# Side-chain swaps in a minibinder against a PTS EIIB protein

The target was a PTS EIIB type-3 domain-containing protein from Erysipelotrichales.

Target sequence: MKILLVCAGGLSSSIVMKKVRKYGEEIGEDIVIEAVGVADCEEEAQKGYDCVLTAPQVRNRFKELQKMVSIPIEAMAPQDYAIGNAKNIVALAKKISAGKA

Starting binder: SEEEEEEKELVEEINDLMKVMLETVKAALKIIKEEEGGEDEEEEKEEMKFYLKLFIIDYVIYLLKLIKKLSPKNRERVLKKLIRYLKKIIKML

Structure prediction before any mutation:
């Protein structure tokens, strides 16, 4: 599972990525997650990601991002992003990536 | 003017983001309050509160970057509004 996180700040995204990677280890799954800003999303999304998840700060750019990527994309529940709820974040990624197949 | 329309849209974006920040904090605190972590319940709640505080800081930094783009008059007005939201959030934490 390879997740592209679209964010606006480095502090929150770093925490979320760390918790998601740790959660992947705990459940025995290879979960790769990387963060990018809105401006770089289109190019980065072409590098073999399974899905895109967007942070609450970029909510007003969601429709724009949705038009730019050909892979599944969804906005995270803001509270899950805020507390780093890795279980819910990974569940969302799996849900939208399964639609791809 | 085109510049005036763009600034109006930015003000609306900032206003929406401030509302989302407050609602996110409310939703996150509800989850934290309802968390039943067994023997580590208190430690887990404190960890989630810490992450929530870091999220708020990161969010406010982003808001300030957007506010910086506004005219001086609108910047002052929006900053006063942000302070009101932060005062509400501080009381909740």

The structures and binding effects described here, however plausible, were computed rather than measured.

## Ala28→Gly/Tyr51→Arg/Tyr59→Arg

In the starting binder, Tyr51 lay against target Ile15, Lys19 and Ile83, Tyr59 against target Pro56 and Gln57, and Ala28 grazed target Gln79 and Ile83. Checked in silico, the mutant looked like a large downgrade. It could not be placed reliably on the target, perhaps because charged chains were poor substitutes for the two rings.

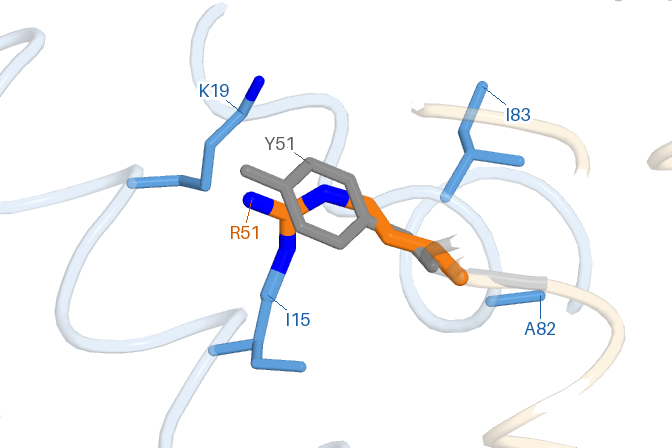
Tyr51→Arg near target Ile15, Lys19, Ala82 and Ile83, with the old side chain gray, the new one orange and the target's residues blue. Each close-up shows one of several predicted models, with close polar atoms joined by dashes; the text goes by what most predictions agree on, which may be fewer bonds.

## Glu13→Pro/Leu17→Ser/Tyr62→Lys

Binder Glu13 touched target Asn60, Leu17 met target Gln57 and Arg59, and Tyr62 covered target Ala8 and Gln57. The predicted effect on binding, judged against the start, was a large reduction. Lys62 kept the ring's partners, but Pro13 and Ser17 disengaged, and binder Asp16 lost its salt bridge to target Arg59. Proline may have disturbed the first helix.

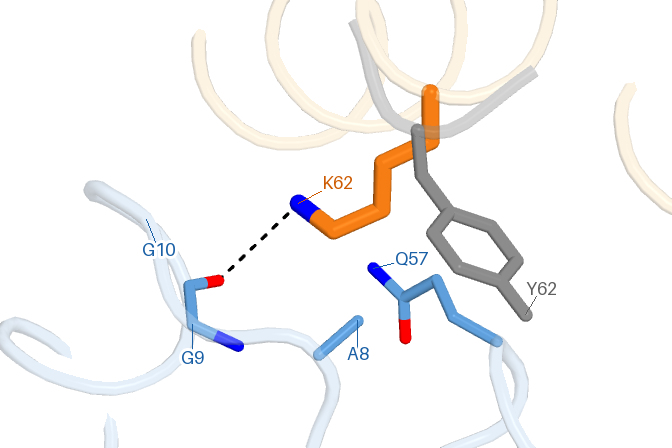
Tyr62→Lys beside target Ala8, Gly9, Gly10 and Gln57.

## Met18→Ile/Val20→Phe/Tyr51→Asp

Binder Val20 rested on target Arg59 and Tyr51 on the patch around target Lys19; Met18 had no stable partner. This mutant outperformed the start in predicted binding and became the current lead. Phe20 additionally reached target Pro56 and Pro78, while Asp51 kept target Ile83 and formed a salt bridge with Lys19. Either added packing or charge pairing could have helped.

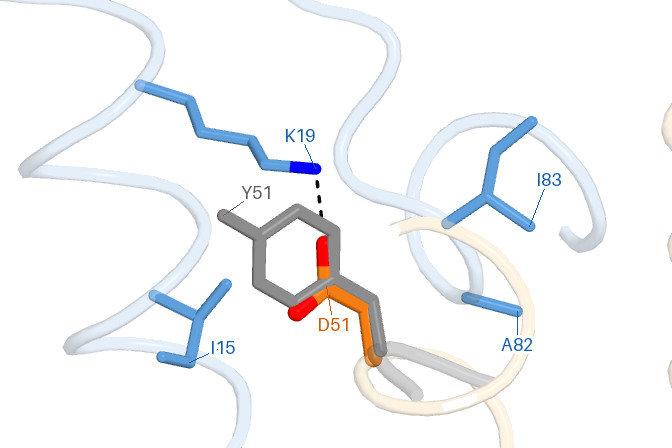
Tyr51→Asp among target Ile15, Lys19, Ala82 and Ile83.

## Asp40→Glu/Lys49→Arg/Val60→Ile

None of these residues on the binder's second helix engaged the target consistently. The mutant was modelled to bind about as strongly as the current lead and was not kept. The replacements found no partners either, which probably explains the indifference.

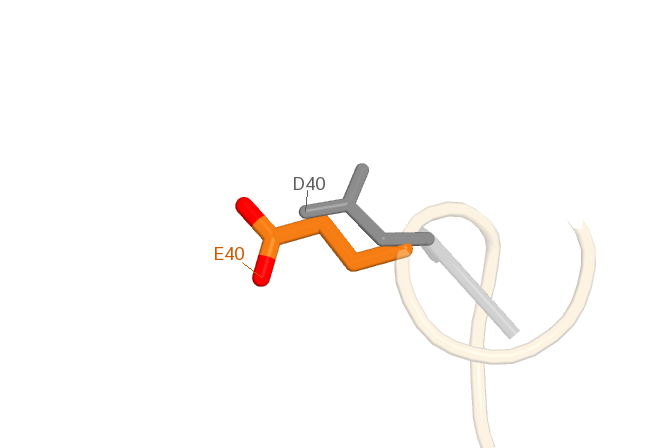
Asp40→Glu, with no target residue near enough to draw.

## Phe20→Ala/Met48→Gln/Lys49→Arg/Leu54→Met

Binder Phe20 spanned target Pro56, Arg59 and Pro78, Met48 touched target Ile83, and Leu54 met target Ile15; Lys49 was free. In silico, the swaps looked like a wash, and the lead stood. Ala20 retained only target Arg59, Gln48 and Met54 kept their partners, and binder Ile32 reached target Ile83. The ring seemed dispensable, unless the other swaps compensated.

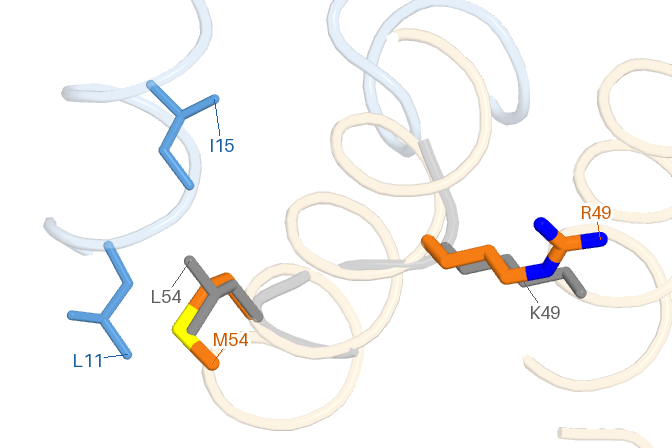
Leu54→Met and Lys49→Arg, with target Leu11 and Ile15.

## Ile31→Phe/Asp58→Val/Tyr59→Asp/Tyr62→Met

Binder Asp58 hydrogen-bonded to the backbone of target Leu11 and Ser12. Both tyrosines touched target Gln57, and Ile31 lay on target Gln79 and Ile83. Relative to the current lead, the computed effect was a steep drop in binding. Val58 lost the backbone bonds and Met62 lost target Ala8, although Asp59 bonded to Gln57 and Phe31 kept its neighbours. Asp58 probably capped the start of a target helix, which valine cannot do.

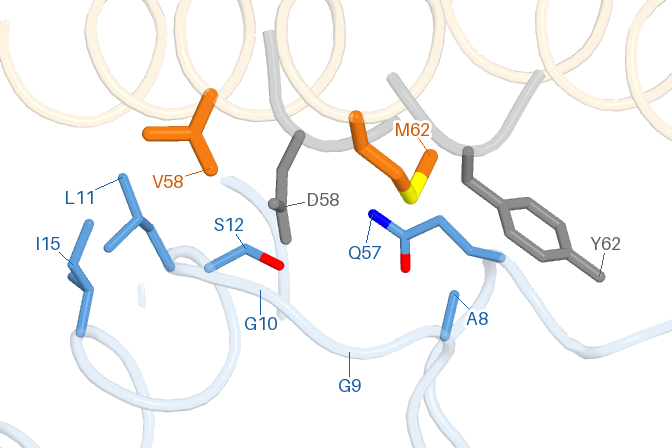
Asp58→Val and Tyr62→Met near target Ala8, Leu11, Ser12 and Gln57.

## Phe20→Ala/Glu47→Gln/Asp51→Glu

Binder Asp51 paired with target Lys19 and touched Ile83, Glu47 brushed that lysine, and Phe20 reached both target prolines. The mutant underperformed the current lead in predicted binding. Glu51 kept the salt bridge but traded target Ile83 for Ile15, Gln47 disengaged, and Ala20 lost the prolines. Since Ala20 had been tolerated in other company, the longer acid at 51 or the lost charge at 47 seemed likelier causes.

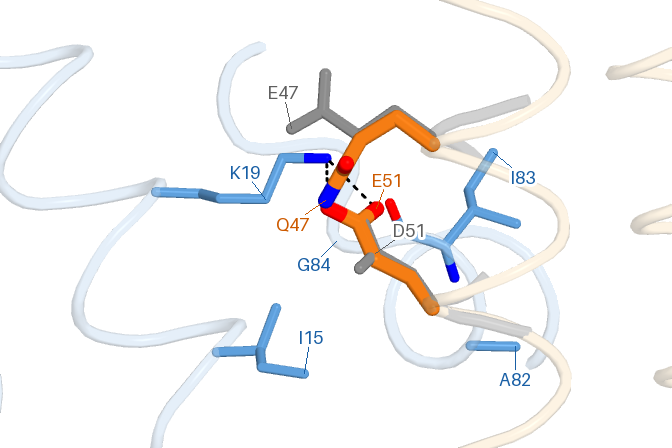
Asp51→Glu and Glu47→Gln near target Ile15, Lys19 and Ile83.

## Glu12→Ala/Phe20→Asn/Asp51→Asn/Leu54→Ile

Binder Phe20 covered target Arg59 and the prolines, Asp51 paired with target Lys19, and Leu54 touched target Ile15; Glu12 had no partner. The mutant was predicted to bind more strongly and became the current lead, with all four swaps. Asn51 gave up the salt bridge but nestled against target Ile15 and Ile83, hydrogen-bonding to the latter's backbone. Ile54 added target Leu11, Asn20 kept only target Arg59, and binder Leu52 gained a main-chain bond to target Ala82. A closer fit of the second helix plausibly accounted for the gain.

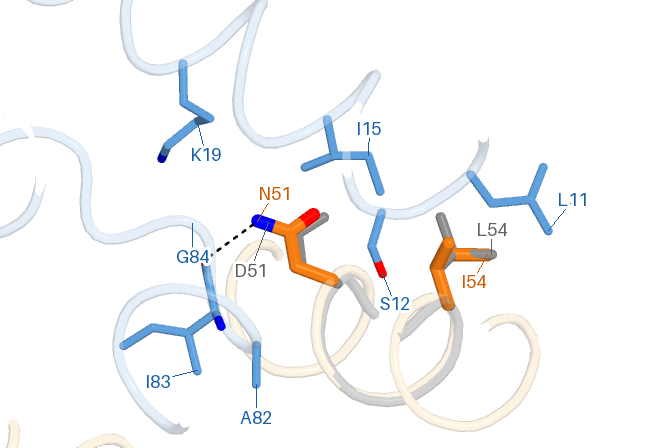
Asp51→Asn and Leu54→Ile with target Leu11, Ile15, Lys19, Ala82 and Ile83.

## Asn20→Phe/Lys33→Asn/Lys65→Ser

Binder Asn20 touched target Arg59, while neither lysine held a contact. The computational check suggested a wash, leaving the lead unchanged. Phe20 regained target Pro56 and Pro78, again implying that covering them added little.

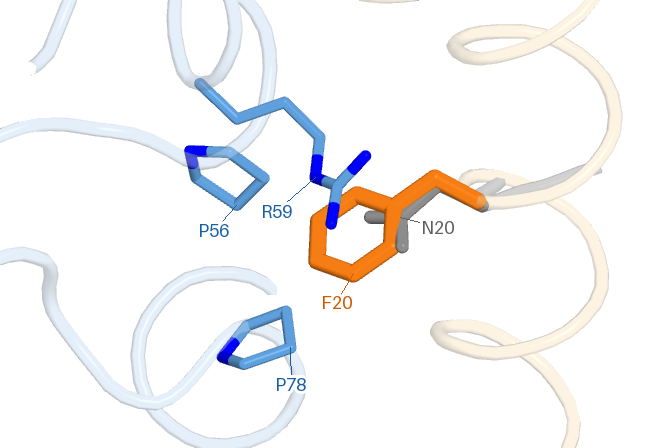
Asn20→Phe beside target Pro56, Arg59 and Pro78.

## Glu13→Asn/Phe55→Tyr/Ile61→Leu

In the current lead, Glu13 touched target Asn60 and formed a salt bridge with target Arg61. Phe55 sat among target Pro56, Tyr81 and Ala82, and Ile61 grazed target Leu11. The modelled effect was a reduction in binding. Asn13 lost the bridge, whereas Tyr55 and Leu61 kept the same neighbours. The missing charge, or a hydroxyl in a largely nonpolar site, could have been responsible.

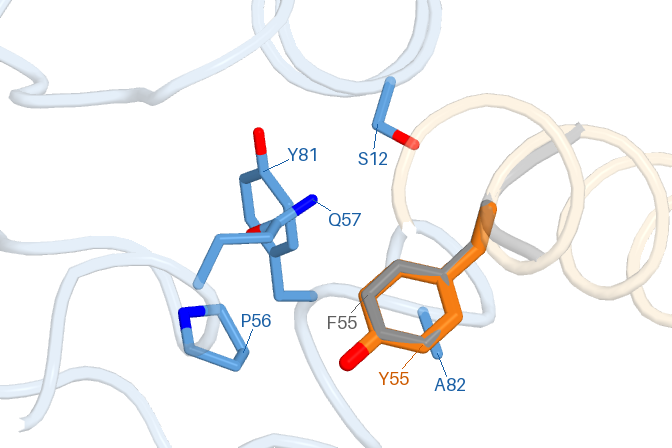
Phe55→Tyr among target Ser12, Pro56, Gln57, Tyr81 and Ala82.

## Val11→Ala/Glu13→Gln/Asn20→His/Ile54→Leu

Binder Glu13 paired with target Arg61, Asn20 touched target Arg59, and Ile54 spanned target Leu11 and Ile15; Val11 was unengaged. The mutant fell short of the current lead in predicted binding. Gln13 and His20 hydrogen-bonded to target Asn60 and Arg59, respectively, but the Arg61 bridge disappeared and Leu54 no longer reached target Leu11. The new bonds apparently did not offset the losses.

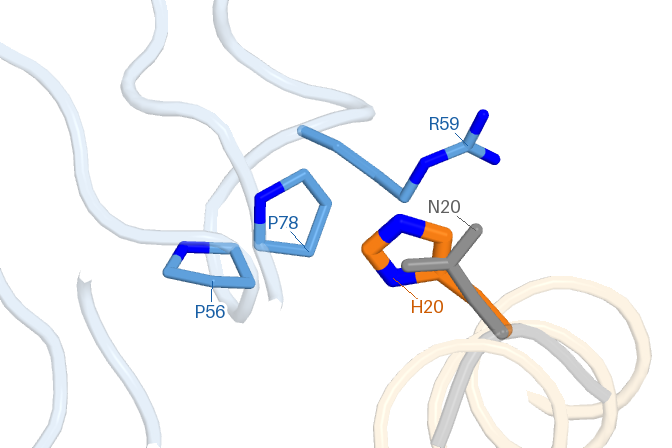
Asn20→His beside target Pro56, Arg59 and Pro78.

## Glu13→Gln/Ala28→Asp/Asp58→Ser/Ile61→Phe

Binder Glu13 held target Arg61, and Asp58 the backbone of target Leu11 and Ser12; Ala28 and Ile61 only skimmed the surface. In silico, this was a severe downgrade from the current lead. No dependable complex emerged, so blaming the removal of the two interface acids remained a guess.

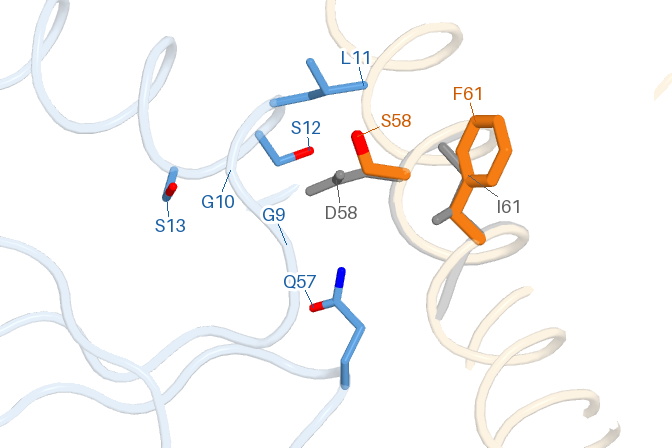
Asp58→Ser and Ile61→Phe, laid onto the earlier design's pose, near target Gly9, Leu11 and Ser12.

## Glu13→Gln/Met48→Gln/Phe55→Tyr/Asp58→Tyr

The same two acids changed along with binder Met48, which touched target Ile83, and Phe55, which met target Pro56, Tyr81 and Ala82. Judged against the current lead, predicted binding fell sharply. Tyr58 made no backbone bonds, Tyr55 lost target Pro56, and Gln13 lost target Arg61. A bulky ring probably could not occupy the aspartate's niche.

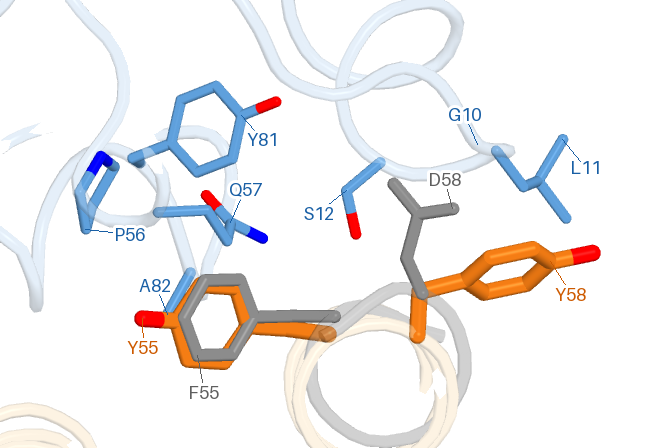
Phe55→Tyr and Asp58→Tyr with target Gly10, Leu11, Pro56, Tyr81 and Ala82.

## Asp16→Ser/Thr24→Arg/Tyr62→Leu

Binder Asp16 paired with target Arg59 and hydrogen-bonded to target Asn60. Thr24 rested on target Pro78, and Tyr62 on target Ala8 and Gln57. This mutant trailed the current lead by a wide margin in computed binding. Its placement was too uncertain to read contacts, but removing an acid and adding an arginine along the face meeting target Arg59 may have been electrostatically costly.

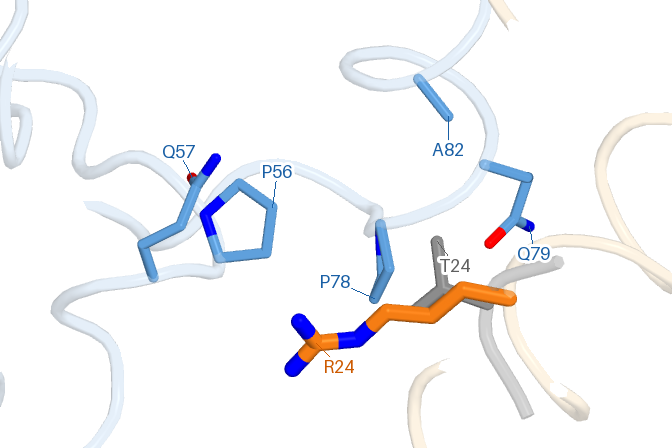
Thr24→Arg near target Pro56, Pro78 and Gln79.

## Leu52→Phe/Asp58→His/Tyr59→Leu/Ile61→Leu

Binder Leu52 and Asp58 both bonded to the target's backbone, Tyr59 leaned on target Gln57, and Ile61 brushed target Leu11. The mutant was expected to bind far less strongly than the current lead. Phe52 and His58 preserved the backbone bonds, but Leu59 scarcely reached target Gln57, and binder Glu13 lost its salt bridge. Position 58 may need charge as well as hydrogen bonds, or losing the ring at 59 may have dominated.

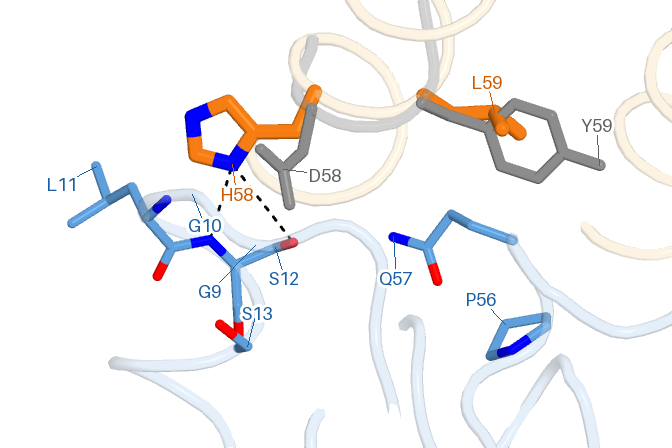
Asp58→His and Tyr59→Leu near target Leu11, Ser12, Pro56 and Gln57.

## Glu13→Gln/Asn51→Ser/Phe55→Tyr

Binder Glu13 paired with target Arg61, Asn51 bonded to the backbone of target Ile83, and Phe55 sat beside target Tyr81. The calculation pointed to a large downgrade from the current lead. Ser51 and Tyr55 found hydrogen bonds to target Lys19 and Ser12, respectively. However, the Ile83 bond and Arg61 bridge vanished, as did a bridge from binder Glu47 to target Lys19, and these probably mattered more.

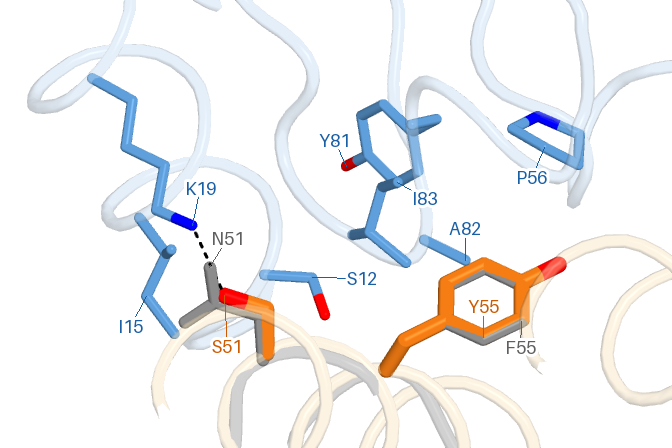
Phe55→Tyr and Asn51→Ser with target Ser12, Lys19, Tyr81 and Ile83.

## Glu13→Pro/Glu47→Lys/Asp58→Leu

These binder acids engaged target Arg61, Lys19 and the Leu11–Ser12 backbone, respectively. The predicted effect, relative to the current lead, was a large loss of binding. Both salt bridges went, and Leu58 touched target Leu11 and Ser12 without bonding to them. Lys47 may also have repelled target Lys19.

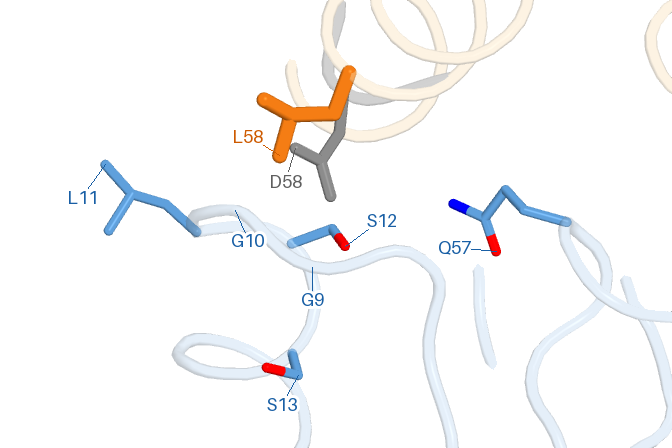
Asp58→Leu beside target Gly9, Gly10, Leu11 and Ser12.

## Glu13→Tyr/Ala28→Gln/Asn51→Val/Tyr59→His

Binder Glu13 held target Arg61, Asn51 bonded to target Ile83, Tyr59 touched target Gln57, and Ala28 grazed target Gln79 and Ile83. The mutant greatly underperformed the current lead in modelled binding. Tyr13 bonded to the backbone of target Gln57, Gln28 made fuller contact, and His59 kept its partner. That apparently could not replace the salt bridge at 13 and the backbone bond at 51.

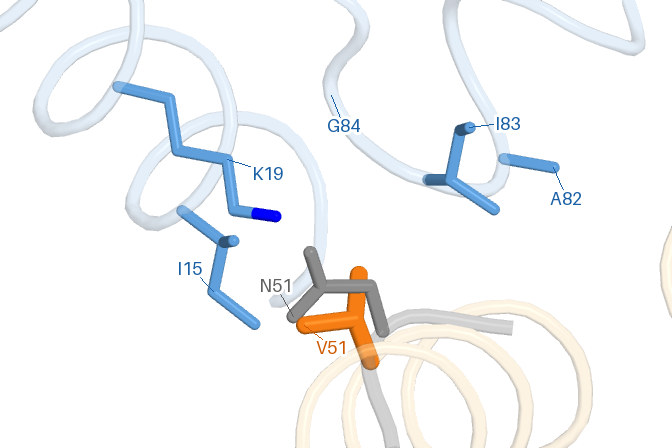
Asn51→Val among target Ile15, Lys19, Ala82 and Ile83.

## The final design and what the target wants

The best design was the start carrying Glu12→Ala/Met18→Ile/Val20→Asn/Tyr51→Asn/Leu54→Ile. It was predicted to bind far better than the start, with a confidently modelled interface.

Final binder: SEEEEEEKELVAEINDLIKNMLETVKAALKIIKEEEGGEDEEEEKEEMKFNLKIFIIDYVIYLLKLIKKLSPKNRERVLKKLIRYLKKIIKML

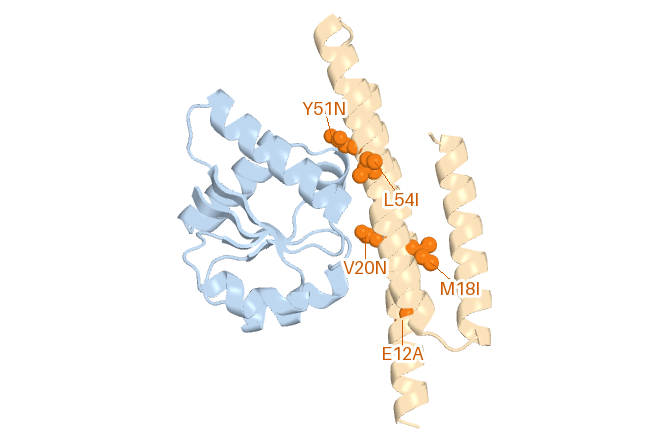
The final complex, with the target pale blue, the binder pale orange and side chains that differ from the start as orange spheres.

Because swaps always came in groups, each position's preference was an inference. The predictions favored aspartate at binder position 58, facing the backbone of target Leu11 and Ser12; every mutant replacing it fared far worse. They also favored acids at binder positions 13, 16 and 47, opposite target Arg61, Arg59 and Lys19. At binder position 51, aspartate and then asparagine accompanied gains, the latter bonding to the backbone of target Ile83.

Around these polar contacts, the favored packing put binder Ile54 against target Leu11 and Ile15, and binder Phe55 among target Pro56, Tyr81 and Ala82. Binder Leu17, Tyr59 and Tyr62 gathered around target Gln57. Position 20 appeared tolerant, and conservative swaps away from the interface changed little.

The predictions argued against neutralizing the acids at 13, 16, 47 and 58, removing the rings at 59 and 62, adding a hydroxyl at 55, or putting proline at 13. Replacing Ala28 also appeared only in much poorer mutants. New contacts elsewhere repeatedly failed to rescue predicted binding once the Glu13 salt bridge or the Asp58 backbone bonds were gone.